The binder, a nanobody, covers a patch of peptidyl-tRNA hydrolase where an exposed helix runs beside a beta strand and the loop that follows it. Aromatic and aliphatic side chains lie among charged ones across this surface.

Target sequence: MKQVIVMRADLNMGRGKIAAQACHGSLGSFKKADIRKIKEWEFEGEKKVVLKANSLQELFEIFELVKAADLPNYLVRDAGHTEIPSSTVTCLGIGPDDDEKIDKITQDLKLLK

Starting nanobody: EVQLLESGGGEVQPGGSLRLSCAASGFTFSDQLMSWYRQAPGKQREWVSTIFDDGEKLYAESVKGRFTISRDNAKNTLYLQMSSLRAEDTAVYYCATEIYRRGGDYDYVDKEYWGQGTLVTVKP

A model of the two together, with the target as the first chain:
């Protein structure tokens, strides 16, 4: 069991913002997951993998594939506070779910850093 | 009440063009992303294109360069201009919207709504 967070690496987000947005993706996706898979994932140590997407197009393609596969997921948009004029997709939370199911969709993405 | 109504489907020759429309009501159209999906007979529904509230446009690889998504916020209408149509484009086309919810310093997709679809047939 694992959870994957796909971050927009093409955005110029500071470290604290990356961490906060990833937490939104992780928690939101977790709340949608199957309770039996959650319990197994928690027992195994709550494995998380943070991957990167290099564009909105790349992240959105992953999002649509994850939805088509009926995987628990959570698309995060920055709320567009006074410093940022529009809502921006920042990350996608996926799982927790079976490693093989998630890997089929995310295996070509590289780790963030 | 959210309502989405597609129109503009029909029969067309290979290489031809069609323009689909989706009339939207029951929500603030200008605030939401809008998408087109399609489902061919006996196949899974697939994503075609999305237009964001800021006008950014995304396309599935299978339709890039042939389809153009657009919106008219004054008319609460979503469009899909299809050109260079092929037999594999034969499907029921669905309009969809995703309602965003504020979660503090971020927004997230809370709920999706779908139209009933319009049939596009590209003759062999």
């Amino acid at each position: 069991m694992k959870q994957v967070i796909v971050m927009r690496a093409d955005l110029n987000m500071g470290r604290g913002k990356i961490a906060a947005q990833a937490c939104h993706g992780s928690l939101g996706s977790f709340k949608k997951a199957d309770i039996r898979k959650i319990k197994e994932w928690e027992f195994e140590g709550e494995k998380k993998v943070v991957l990167k997407a290099n564009s909105l197009q790349e992240l959105f393609e992953i999002f649509e594939l994850v939805k088509a596969a009926d995987l628990p997921n959570y698309l995060v948009r920055d709320a567009g506070h006074t410093e940022i004029p529009s809502s921006t997709v920042t990350c996608l939370g996926i799982g927790p779910d079976d490693d093989e199911k998630i890997d089929k969709i995310t295996q070509d993405l590289k780790l963030l850093k | 009440e959210v309502q989405l109504l597609e129109s503009g489907g029909g029969e067309v020759q290979p290489g031809g063009s069609l323009r689909l429309s989706c009339a939207a009501s029951g929500f603030t159209f200008s605030d939401q992303l809008m998408s087109w999906y399609r489902q061919a007979p006996g196949k899974q529904r697939e994503w075609v294109s999305t237009i964001f509230d800021d006008g950014e446009k995304l396309y599935a690889e299978s339709v890039k360069g042939r389809f153009t998504i657009s919106r008219d916020n004054a008319k609460n209408t979503l469009y899909l201009q299809m050109s260079s149509l092929r037999a594999e484009d034969t499907a029921v086309y669905y309009c969809a919207t995703e309602i965003y919810r504020r979660g503090g310093d971020y927004d997230y997709v809370d709920k999706e709504y779908w139209g009933q679809g319009t049939l596009v047939t590209v003759k062999p």

Residues are numbered sequentially along each chain, not by an antibody scheme. Nothing here is measured: the structures are predictions, and every statement about binding is inferred from them.

At the start, the binder's CDR2 and nearby framework cover the target helix around L56, F60 and E64. CDR3 follows the target strand from Y74 toward A79 and also reaches target H24 and K67. Every change is made in the binder, on the best design so far.

## L58→Y

L58, in CDR2, rests against L56, Q57 and F60 on the target helix. With tyrosine here, the variant scores far below the starting design. It has no confidently predicted pose, so its contacts are unknown. A plausible reading is that the longer, rigid ring does not fit the space leucine fills.

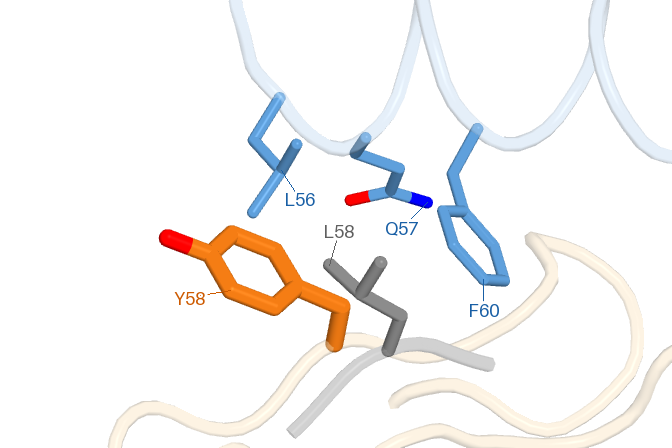
L58→Y beside target L56, Q57 and F60, with the old side chain gray, the new one orange and target residues blue. Here and below, any dashes link polar atoms that lie close in one sampled model; only those that persist from model to model count as bonds in the text.

## D105→S

In CDR3, D105 hydrogen-bonds to target H24, and its backbone pairs with that of target A79. Serine is predicted to impair binding, and the nanobody can no longer be placed reliably. The short, neutral hydroxyl may be a poor substitute for a carboxylate as the histidine's partner.

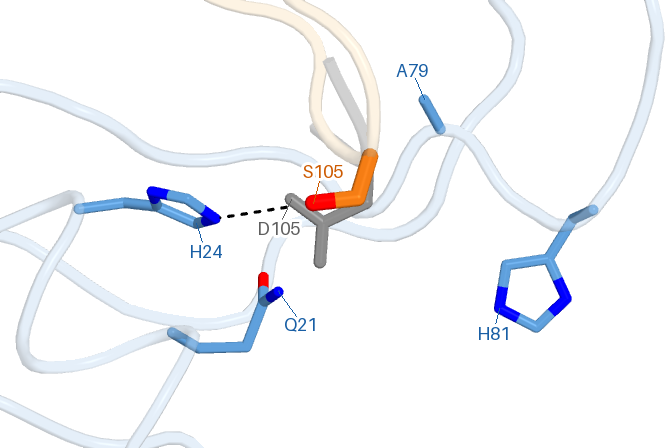
D105→S near target Q21, H24, A79 and H81.

## Y106→E

The ring of CDR3 residue Y106 lies against target H24, Y74 and V76. The glutamate variant scores below the starting design. Its pose is uncertain, but the change probably removes useful aromatic packing while bringing a charge to a largely nonpolar patch.

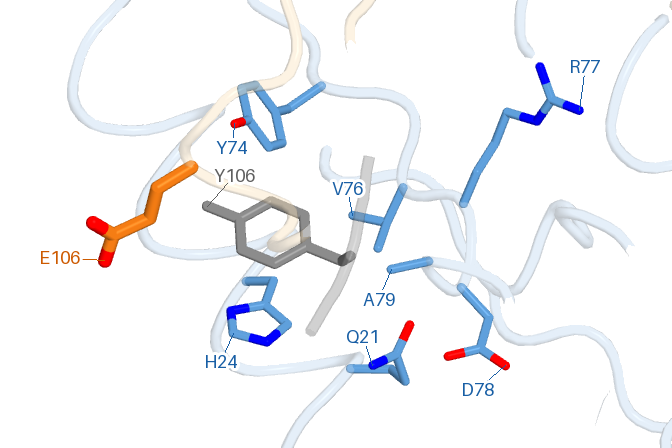
Y106→E laid onto the earlier design's pose, among target residues including H24, Y74 and V76.

## Y100→F

Y100, also in CDR3, both leans on target R77 and hydrogen-bonds to it. Removing its hydroxyl is predicted to improve binding, and F100 is carried forward.

The ring still meets R77, without the hydrogen bond. Elsewhere, binder L33 reaches target F60, and binder D107 gains a salt bridge to R77 while losing its packing against target A79. The hydroxyl may have kept the ring and the arginine from settling into a better arrangement.

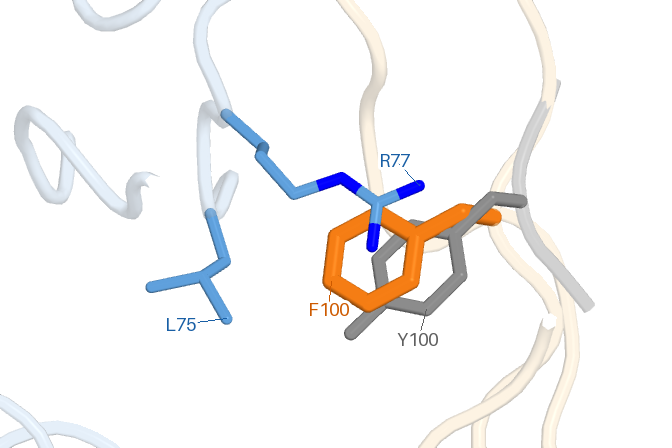
Y100→F beside target L75 and R77.

## E98→L

E98 in CDR3 touches target F63 and forms a salt bridge with target K67, while sitting near the like charge of target E64. Leucine scores above the best design so far and is kept.

L98 retains only the F63 contact. Binder Q44 gains a hydrogen bond to the backbone of target A68, while binder D53 loses its salt bridge to target R77 and binder V109 its backbone bond to target L75. Relief of charge repulsion, together with a nonpolar partner for F63, seems to outweigh the losses.

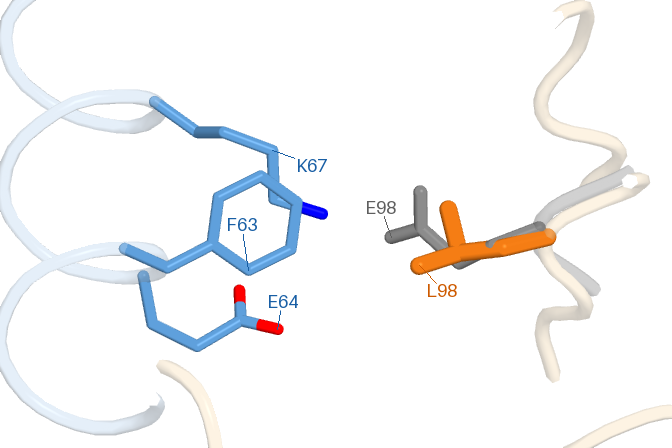
E98→L facing target F63, E64 and K67.

## R102→L

CDR3 residue R102 lies against A79 in the target loop. Putting leucine in its place is predicted to impair binding. The shorter side chain only grazes A79, which suggests that added hydrophobicity is of little use here without the reach to apply it.

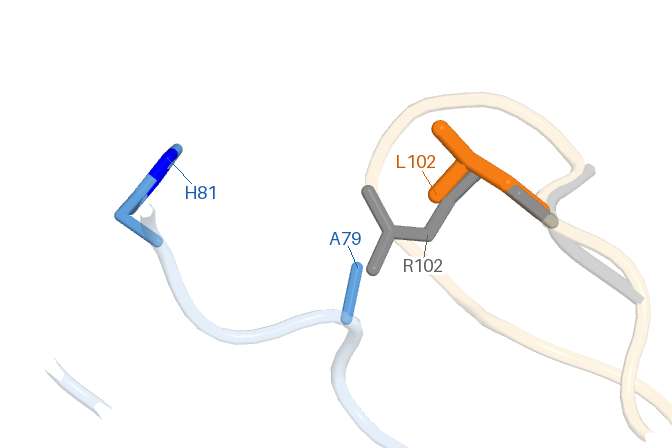
R102→L near target A79 and H81.

## F100→Y

F100 sits against target R77, and this change restores its hydroxyl with L98 now present in the binder. The variant scores below the best design so far. Tyrosine touches R77 without hydrogen-bonding to it, and binder D107 stops packing against that arginine. The hydroxyl probably disturbs how these side chains fit together.

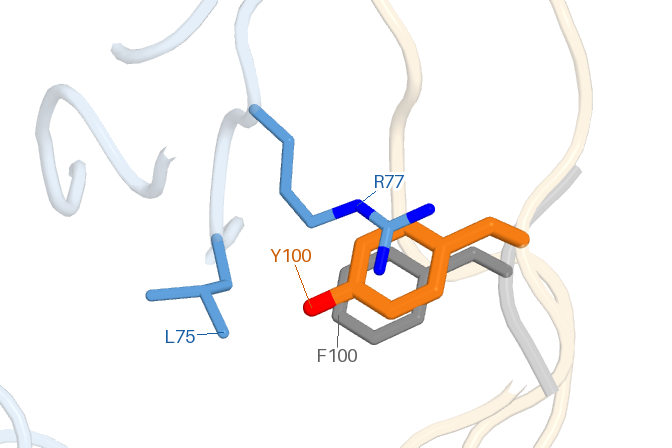
F100→Y next to target L75 and R77.

## T50→M

T50 is one of several CDR2 residues gathered around target F60. Methionine is predicted to impair binding severely.

M50 still contacts F60, but binder W47 no longer does. Binder E56 also parts from target L56, and the bond from binder Q44 to target A68 disappears. Such scattered losses suggest that the longer side chain crowds F60 and shifts the nanobody on the helix.

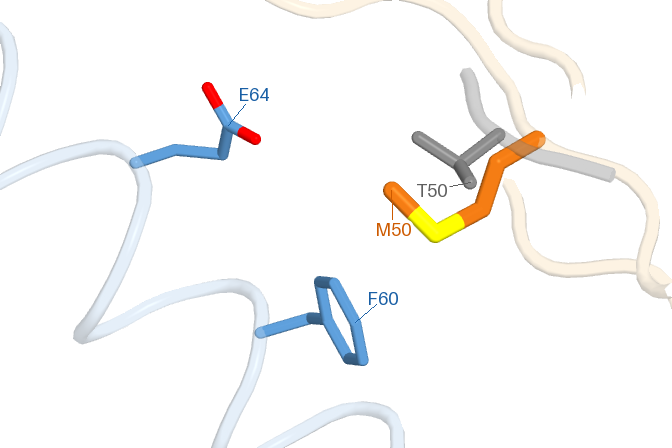
T50→M beside target F60 and E64.

## D107→W

D107 in CDR3 engages target R77 through a backbone hydrogen bond, side-chain packing and a salt bridge. Tryptophan scores about level with it, so aspartate stays.

The backbone bond survives, and the indole lies against target A79 and P85, while binder R102 loses its A79 contact. The new packing appears to repay roughly what is given up.

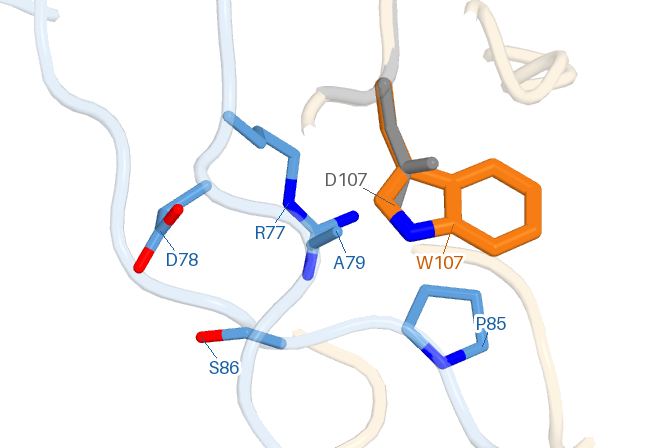
D107→W with target R77, A79, P85 and their neighbors.

## E112→Y

Near the end of CDR3, E112 forms a salt bridge with target K67. The tyrosine variant falls far below the best design so far. Y112 both hydrogen-bonds to the lysine and lies against it, so the likely cost is the missing charge pair. That may matter especially because binder position 98 no longer offers K67 a carboxylate.

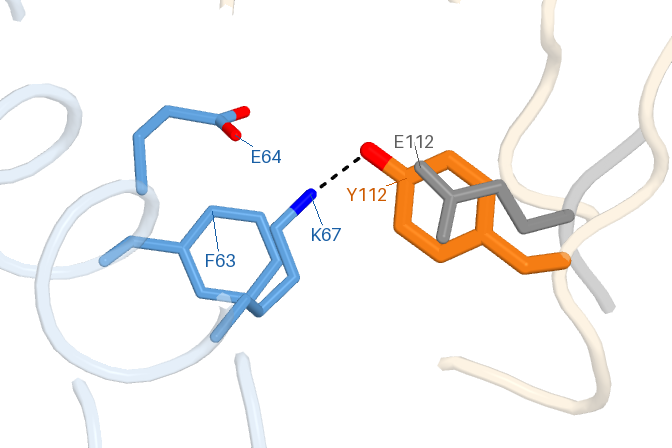
E112→Y near target F63, E64 and K67.

## D107→Y

Tyrosine now replaces D107, the backbone and salt-bridge partner of target R77. This change is predicted to improve binding and becomes part of the best design so far.

Y107 keeps the backbone bond and takes over target A79 from binder R102. Binder D53 regains its salt bridge to R77, and binder F52 gains contact with target V89. Tyrosine may do better than tryptophan because it covers A79 while R77 finds another acidic partner.

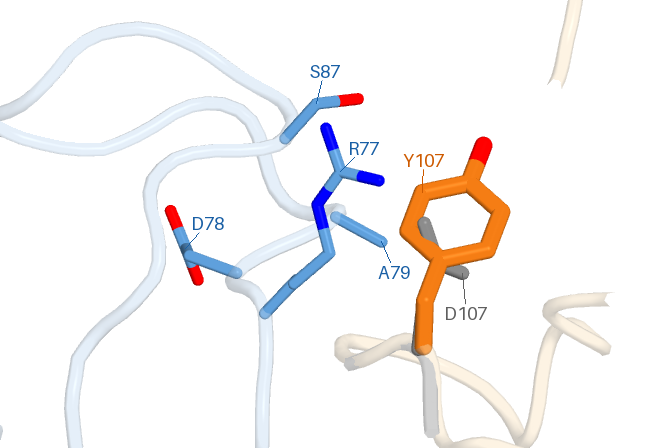
D107→Y among target R77, D78, A79 and S87.

## D105→Y

D105 still links to target H24 and to the backbone of target A79. With tyrosine at this position, the design scores below the best so far. The backbone bond persists, but the bond to H24 is gone. Since neither a smaller nor a larger hydroxyl-bearing residue matches aspartate, its pairing with the histidine is probably what counts.

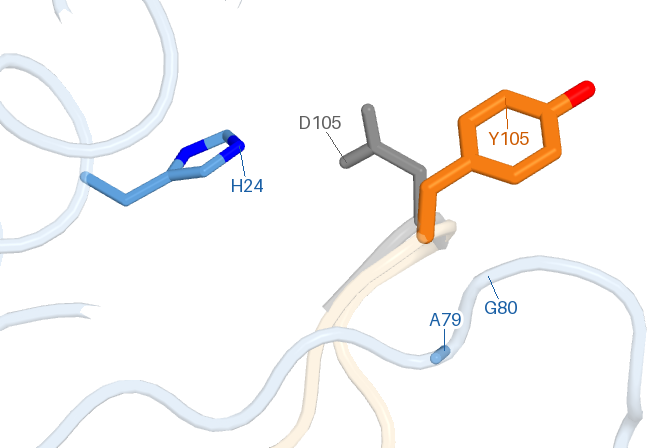
D105→Y near target H24, A79 and G80.

## L98→V

L98 contacts F63 on the target helix. Shortening it to valine is predicted to impair binding. V98 makes no consistent contact with the target, and binder F100 loses its contact with target L75. Being nonpolar is apparently not enough unless the side chain also reaches F63.

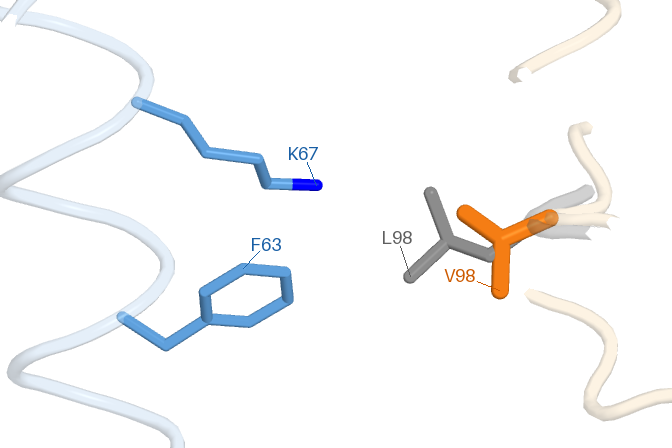
L98→V opposite target F63 and K67.

## Y107→N

Y107 pairs with the backbone of target R77 and lays its ring against target A79. Asparagine scores below the best design so far. It preserves the backbone bond but no longer covers A79. The small, neutral amide probably falls short because it supplies neither a ring's packing nor a charge to complement R77.

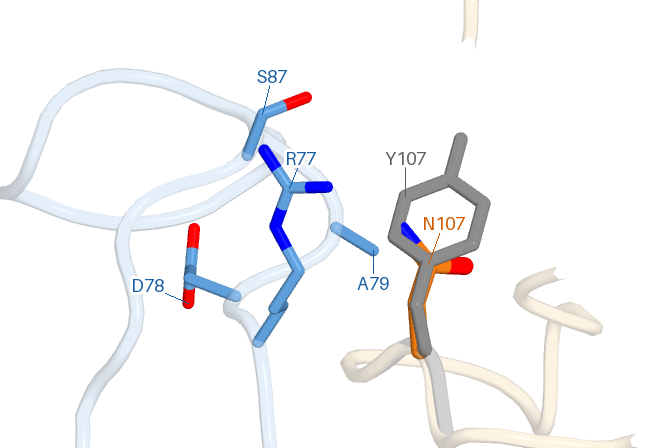
Y107→N beside target R77, D78, A79 and S87.

## F100→Y alongside Y107

F100 now touches both L75 and R77 of the target, and the hydroxyl is added with tyrosine at binder position 107. Again the variant scores below the best design so far. Y100 rests on R77 and this time hydrogen-bonds to it, but leaves L75. The bond apparently does not compensate for a more polar ring that sits less well on the strand.

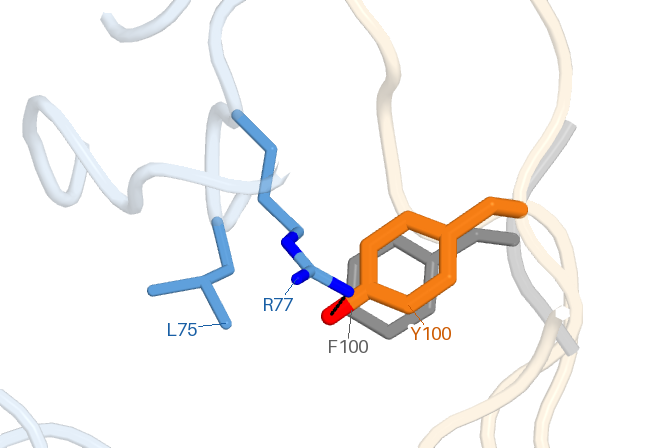
F100→Y shown with target L75 and R77.

## L98→Y

Here L98, whose only partner is target F63, gives way to a large aromatic residue. The change is predicted to impair binding.

Y98 keeps F63, leans on target K67 and hydrogen-bonds to target E64 and K67, while binder L33 loses target F60. The local contacts do not explain the result, though the L33 loss hints that the ring is accommodated at a cost elsewhere.

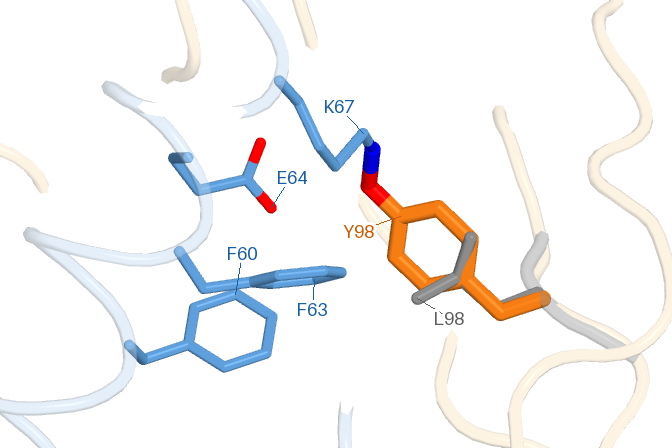
L98→Y against target F60, F63, E64 and K67.

## Y106→Q

Y106 spans target H24, Y74 and V76, and glutamine replaces its ring with a neutral amide. The variant scores below the best design so far. Q106 touches only H24. As glutamate is also disfavored here, the missing ring is a likelier common cause than charge alone.

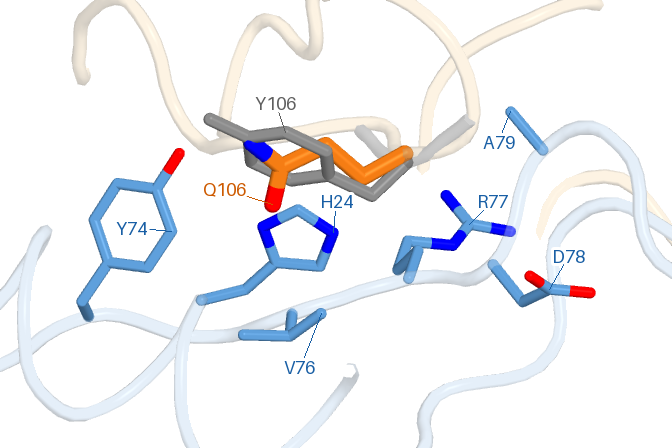
Y106→Q among target residues including H24, Y74 and V76.

## The final design

The best design overall carries E98→L/Y100→F/D107→Y. It scores far above the starting nanobody, and its interface is predicted with confidence.

Final sequence: EVQLLESGGGEVQPGGSLRLSCAASGFTFSDQLMSWYRQAPGKQREWVSTIFDDGEKLYAESVKGRFTISRDNAKNTLYLQMSSLRAEDTAVYYCATLIFRRGGDYYYVDKEYWGQGTLVTVKP

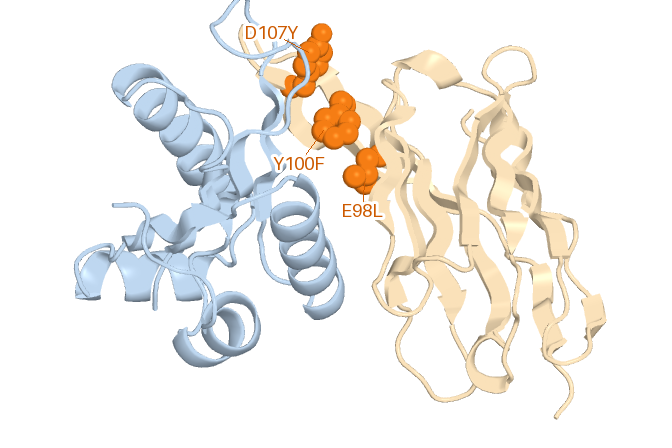
The whole final complex, with the target pale blue, the binder pale orange and the side chains that differ from the start as orange spheres.

## What the predictions favor

On the target helix, the predictions favor a close fit around F60, supplied by binder L33, W47, T50, F52 and L58. Extra bulk is best avoided at binder positions 50 and 58, where the larger residues tried score far lower. Binder position 98 does best with leucine, which is nonpolar and long enough to reach target F63. Target K67 appears to need an acidic partner, provided by binder E112, and a neutral hydrogen bond is a poor replacement.

Along the target strand and loop, the predictions favor aromatic rings in CDR3. Binder F100 covers target L75 and R77, and consistently scores above tyrosine. Binder Y106 spans target H24, Y74 and V76, while binder Y107 covers target A79 and keeps a backbone bond to R77. The acids and amides tried at those two positions all score below tyrosine. Binder position 105 instead favors aspartate, probably for its bond to target H24.

Across this surface, an added hydrogen bond or a larger side chain does not by itself improve predicted binding. The favored design combines well-fitted nonpolar side chains with carboxylates facing target H24, K67 and R77, and avoids an acid at binder position 98, next to target E64.